The starting design was a 112-residue nanobody (VHH) set against a DNA-binding response regulator of the OmpR family from Sphingobacteriaceae, or possibly one domain of that protein. All structures and binding effects here were predicted, and none was measured.

Target sequence: MKRILVIEDDQDIADIVEYALTEKYMVQTQTDNNLILNSIENFTPDLIMLDNQLGQKNAPEIIKQIKSVDAYKNIPFVLFSGHHDIKRIAIEIDADAYLAKPFSLVDLYSCIDLVLTDCA

Starting nanobody: EVQLVESGGGLVQAGGSLRLSCVASGITSGLDFMAWYRQPPGNERDWVATIFDDLIRYADSVKGRFTVSRDNAKNTLYLQMNSLEPEDTATYYCWDYWNKIWGQGTLVTVSS

A model of the two together, with the target as the first chain:
């Protein structure tokens, strides 16, 4: 099974996304910005889903931190956000895909399958 | 603007049933990611149930007694409450996860 790390500080969104994905994938959620690198090391994800806004940090700051570690810099990631400029932000940080909020379950599965297939 | 209006609350005897409605208005494509919460008198707001597309989750305290349903044609979320207990007495709220909007609440009182 492919391993998906979901980085989202809204516990309700993190919980429902995990619940939706665990039938097909191994899933771990991380809601604490300070524990992201620990989660990546311990879980060894095949894909990272990253919310654009995580408390006082944003996705560019988090991705910069992740990519500062050579072992992690090639892990594909999907940006998900309700920000009206999500496409521009995704290009700016070189995301492998983006998923605009609000999204459906079908959109969620299609996005993940596409990235895992294309980036494999 | 998106607004949520709950209705259907009232006084009911223990063991009875009520059906709550939450009507959404404004610019919305549907009620795709919604919840019911309740606030007992003098207490914090407690999670009751969540619906995300076809996925529905319930709090353990209401599982088997409460049912969430949705009518997208009417932009209405429902909470069917059966086998009501005095502990179910609360103001019930709907919540839209995408729009981050609460309704005004509807009071349910269950008498013994």

Residues are numbered sequentially along each chain, not by an antibody scheme. The nanobody sat across a helical surface of the target and a neighbouring loop. Its CDR1 residue Phe33 rested on the target's Ile13 and Ile16. In CDR2, Phe52, Asp53 and Leu55 gathered around the target's Leu105, while Arg57 lay against the target's Tyr19. From CDR3, Trp98 covered the target loop from Lys101 to Phe103, and Lys100 formed a salt bridge with the target's Asp10. The nanobody's Tyr97 and framework Tyr37 both met the target's Asp12, the latter through a hydrogen bond.

This design was the first baseline, meaning the best so far, on which each mutant was built and against which it was judged.

## Mutant 1: L55F

The nanobody's Leu55, in CDR2, lay against the target's Tyr19, Ala20 and Leu105. The predicted effect of L55F on affinity was detrimental. The mutant had no reliable docked position, so its contacts were unknown. A rigid ring may have been too bulky for the space between these helical residues.

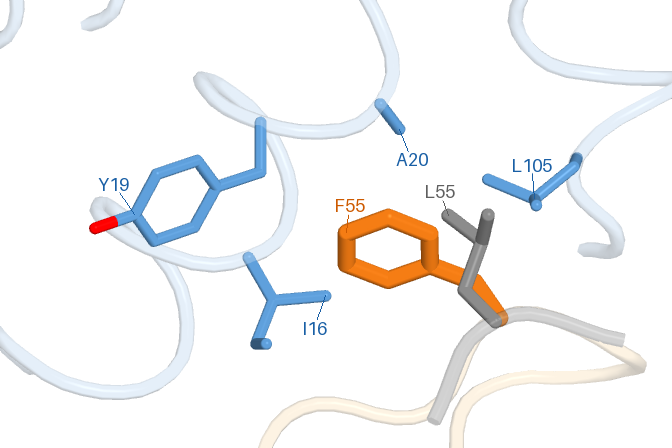
L55F beside the target's Ile16, Tyr19, Ala20 and Leu105, with the old side chain gray, the new one orange and target residues blue. Dashes in these pictures mark polar contacts in a single prediction; the description keeps to bonds found in a majority of the models.

## Mutant 2: F33Y

Phe33 in CDR1 rested on the target's Ile13 and Ile16. Introducing F33Y brought a steep decline in predicted binding, and the complex could not be modelled with confidence. Tyrosine adds only a hydroxyl, but that group would be costly to bury against hydrocarbon side chains without a hydrogen-bond partner.

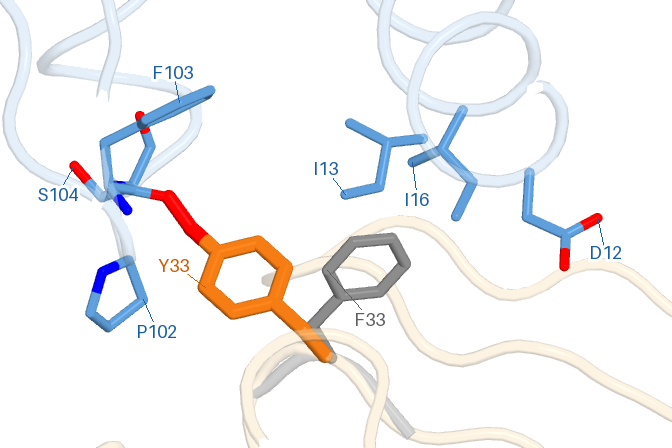
F33Y with the target's Asp12, Ile13, Ile16 and Pro102 to Ser104.

## Mutant 3: F52V

Phe52 in CDR2 touched the target's Ile16, Phe103 and Leu105, bridging helix and loop. With F52V applied, the hold on the target was expected to weaken greatly. No dependable pose emerged. Valine is hydrophobic too, but was probably too short to span this patch.

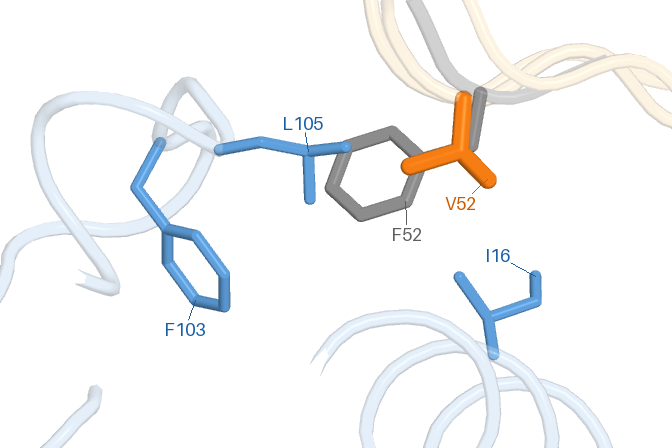
F52V with the target's Ile16, Phe103 and Leu105.

## Mutant 4: Y97N

Tyr97 in CDR3 leaned on the target's Asp12. In the Y97N mutant, the modelled association was weaker than in the baseline, and the nanobody's placement was uncertain. Although asparagine can hydrogen-bond to a carboxylate, it likely could not replace the ring's reach and broad surface.

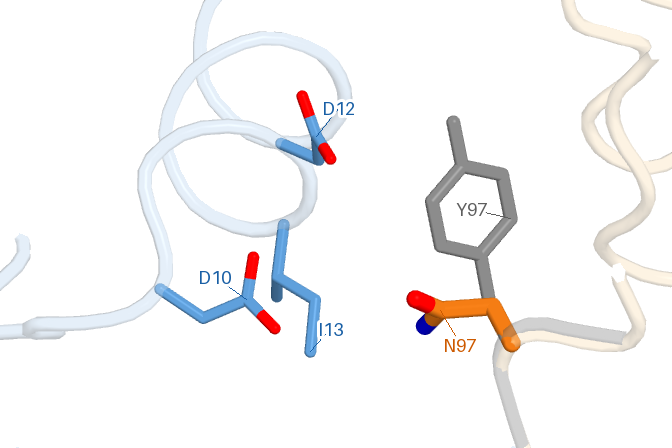
Y97N, laid onto the baseline's pose, near the target's Asp10, Asp12 and Ile13.

## Mutant 5: F52R

This swap put a charged side chain where the nanobody's Phe52 met the target's Ile16, Phe103 and Leu105. F52R seemed to hurt predicted binding badly, leaving no trustworthy arrangement of the two proteins. Arginine has ample length, but these nonpolar neighbours presumably offered nothing to offset burying its charge.

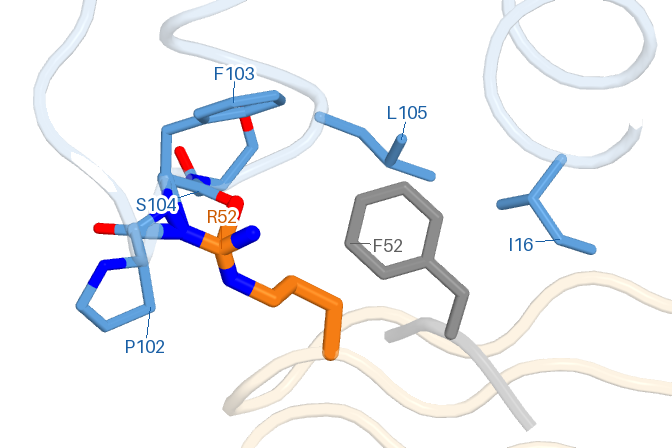
F52R with the target's Ile16 and Pro102 to Leu105.

## Mutant 6: D53P

Asp53 in CDR2 sat against the target's Ser104 and Leu105 and hydrogen-bonded to the Leu105 backbone. For computed binding, D53P was very harmful. The mutant found no convincing pose. Proline's side chain cannot hydrogen-bond, and its ring may also have distorted the CDR2 turn.

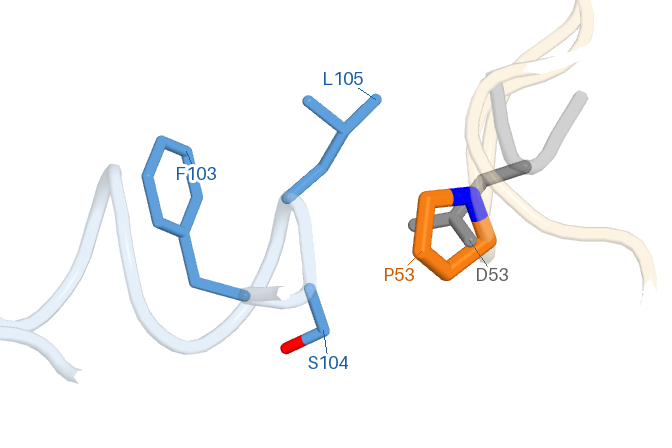
D53P beside the target's Phe103, Ser104 and Leu105.

## Mutant 7: F33I

Here an aliphatic side chain replaced the nanobody's Phe33, which covered the target's Ile13 and Ile16. The expected effect of F33I on affinity was detrimental, though less so than that of F33Y. The docking was again unreliable. Isoleucine kept the position nonpolar, which may explain the smaller penalty, but probably covered the helix less well than a flat ring.

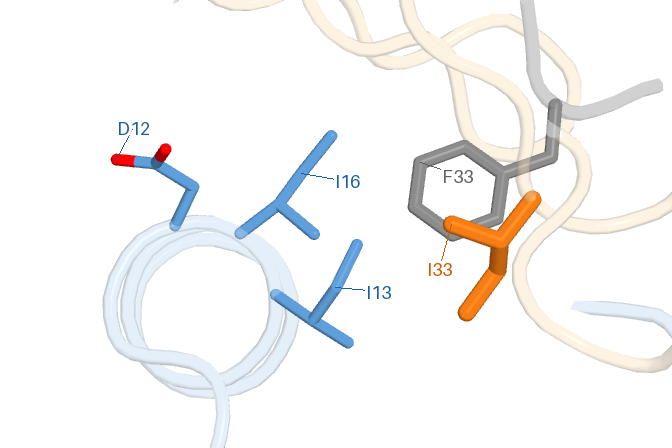
F33I with the target's Asp12, Ile13 and Ile16.

## Mutant 8: L55Y

The nanobody's Leu55, in contact with the target's Tyr19, Ala20 and Leu105, became tyrosine. Introducing L55Y gave a decline in predicted binding, with no firm placement from which to read contacts. As with phenylalanine, the ring was plausibly too large, and the hydroxyl brought no apparent rescue.

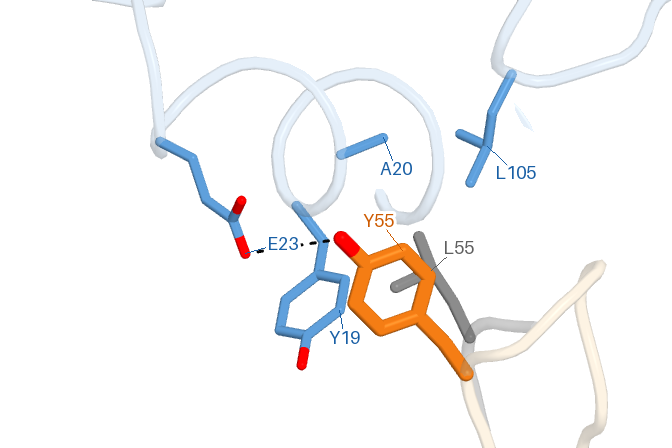
L55Y among the target's Tyr19, Ala20, Glu23 and Leu105.

## Mutant 9: L55P

Proline took the place of the nanobody's Leu55, next to the target's Tyr19, Ala20 and Leu105. Once L55P was applied, binding was predicted to weaken sharply. How this mutant would sit was unresolved. Proline offers less reach and restricts the backbone, so it may have both vacated the patch and bent CDR2.

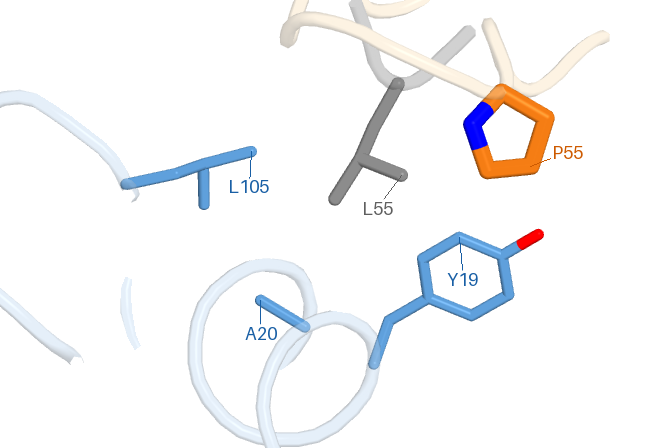
L55P, laid onto the baseline's pose, with the target's Tyr19, Ala20 and Leu105.

## Mutant 10: W98Y

Trp98 in CDR3 lay along the target's Lys101, Pro102 and Phe103. In the W98Y mutant, computed binding was far weaker than in the baseline, and no credible complex was obtained. Aromatic character alone did not suffice, which suggested that this loop needed the wider face of the indole.

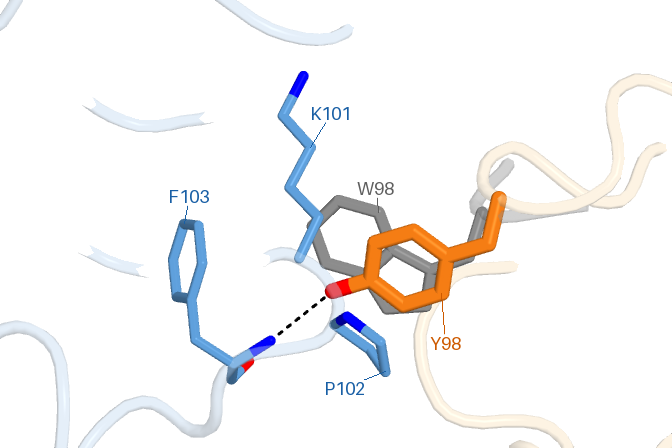
W98Y against the target's Lys101, Pro102 and Phe103.

## Mutant 11: F52I

Isoleucine replaced the nanobody's Phe52 at its junction with the target's Ile16, Phe103 and Leu105. F52I appeared to damage predicted binding severely. Its pose was too doubtful to interpret. Taken with valine and arginine, this suggested that the site required the size and flat shape of a nonpolar ring.

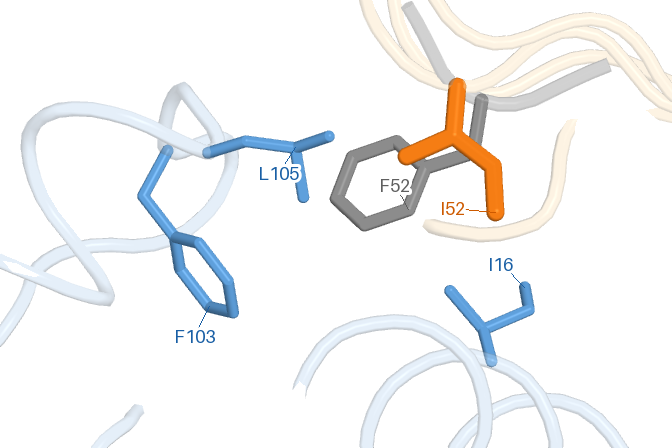
F52I with the target's Ile16, Phe103 and Leu105.

## Mutant 12: L55I

The nanobody's Leu55, resting on the target's Tyr19, Ala20 and Leu105, was exchanged for its isomer. For modelled binding, L55I was beneficial, and the mutant became the baseline. Ile55 touched the same target residues, so the contacts did not explain the gain. Branching closer to the backbone may have given a snugger fit without the bulk of a ring.

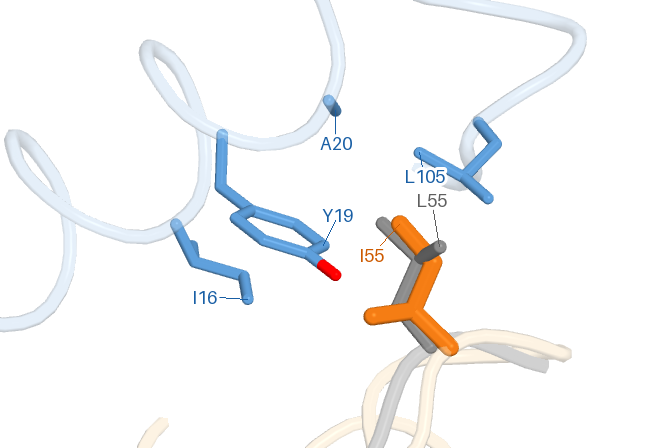
L55I with the target's Ile16, Tyr19, Ala20 and Leu105.

## Mutant 13: D53Y

On the L55I baseline, tyrosine replaced the nanobody's Asp53, which touched the target's Ser104 and hydrogen-bonded to the backbone of Leu105. The computed effect of D53Y on affinity was detrimental, and the binding geometry was left in doubt. Like proline, tyrosine probably could not reproduce a short polar side chain's close approach to the target backbone.

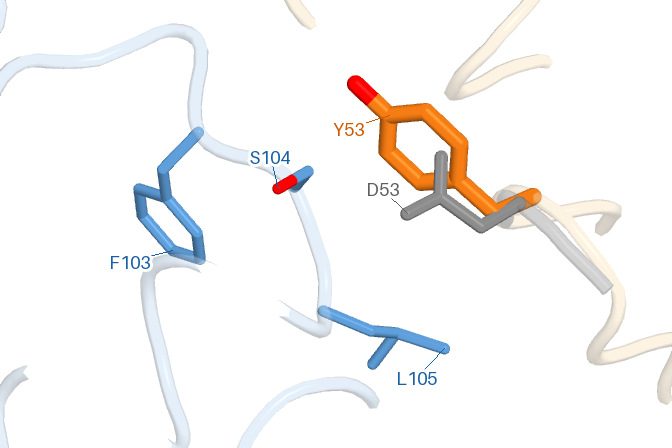
D53Y beside the target's Phe103, Ser104 and Leu105.

## Mutant 14: R57Q

Arg57 in CDR2 lay against the target's Tyr19. Introducing R57Q produced an improvement in predicted binding, and L55I/R57Q became the baseline. Gln57 only grazed the target's Ile16 and Tyr19, so added contact was not the explanation. A shorter, neutral side chain may simply have been easier to accommodate at the rim of a hydrophobic patch.

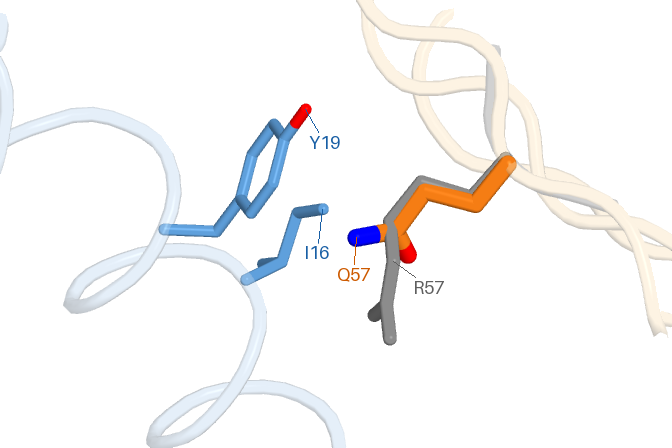
R57Q near the target's Ile16 and Tyr19.

## Mutant 15: D32N

Asp32 in CDR1 had no lasting contact with the target. With D32N applied, binding was expected to strengthen greatly, and the swap joined the other two in the baseline. Asn32 formed a hydrogen bond to the backbone of the target's Phe103. Its amide can donate a hydrogen to a backbone carbonyl, which a charged aspartate cannot, and this likely anchored CDR1 to the loop with almost no change in size.

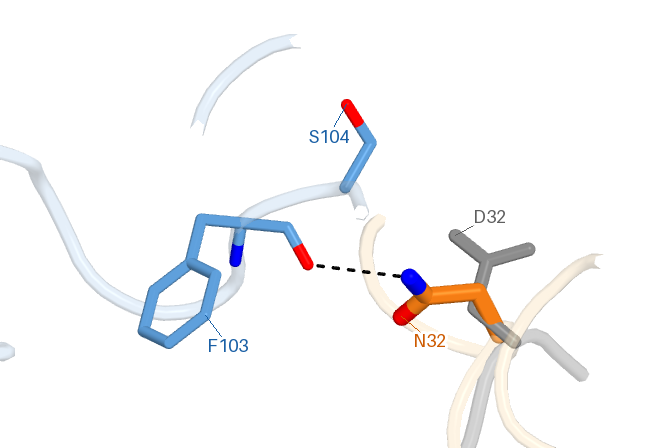
D32N beside the target's Phe103 and Ser104.

## Mutant 16: N32Y

The nanobody's Asn32, hydrogen-bonded to the backbone of the target's Phe103, became tyrosine. In the N32Y mutant, predicted binding was much weaker than in the baseline, which therefore kept asparagine. Tyr32 made no consistent contact with the target. Its hydroxyl can donate a hydrogen bond, but probably sat too far out to meet the same backbone group.

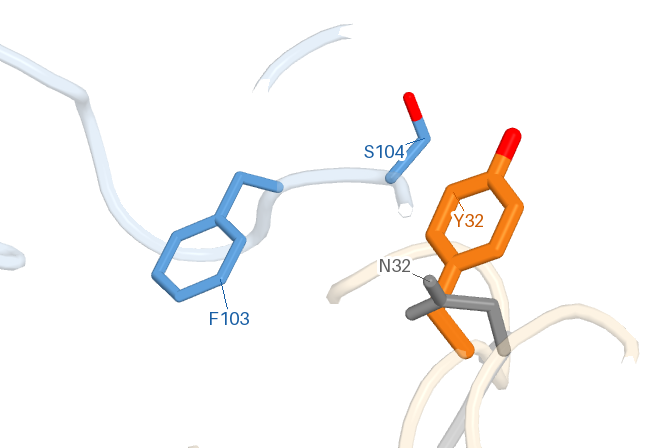
N32Y beside the target's Phe103 and Ser104.

## What the predictions favored

The best design overall was D32N/L55I/R57Q, with a confidently modelled interface and much stronger predicted binding than the start.

Final nanobody: EVQLVESGGGLVQAGGSLRLSCVASGITSGLNFMAWYRQPPGNERDWVATIFDDIIQYADSVKGRFTVSRDNAKNTLYLQMNSLEPEDTATYYCWDYWNKIWGQGTLVTVSS

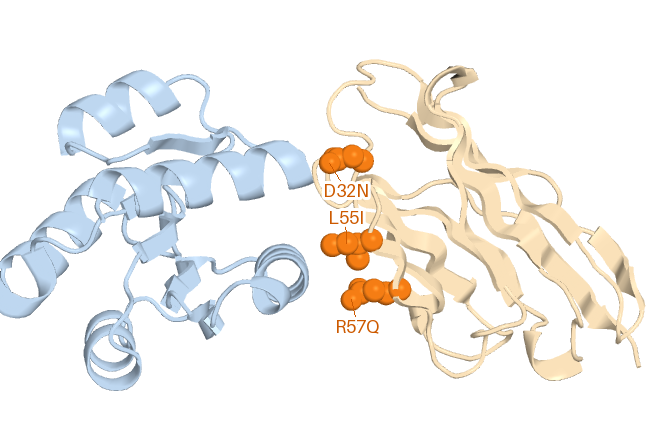
The whole final complex, with the target pale blue, the nanobody pale orange and the side chains at positions 32, 55 and 57 as orange spheres.

In this model, the nanobody's Phe33 also reached the target's Asp12, and its Trp98 also reached Ile13. Gln57 and Tyr37 were not among the steady contacts.

The predictions favored an aromatic core in the binder: Phe33 on the target's Ile13 and Ile16, Phe52 between Ile16, Phe103 and Leu105, and Trp98 along Lys101 to Phe103. Beside it, the target's Tyr19, Ala20 and Leu105 preferred a medium-sized aliphatic side chain at binder position 55, with isoleucine ahead of leucine. Short polar side chains suited the target's backbone, with the binder's Asn32 bonding to Phe103 and its Asp53 to Leu105. At the edges, the binder's Tyr97 was preferred to asparagine against the target's Asp12, and glutamine to arginine at binder position 57. The binder's Lys100 kept its salt bridge to the target's Asp10, although no swap tested its worth.

The changes to avoid in the binder, on these predictions, were shrinking the core rings, adding a hydroxyl at 33 or a charge at 52, placing an aromatic ring at 32, 53 or 55, and putting proline at 53 or 55.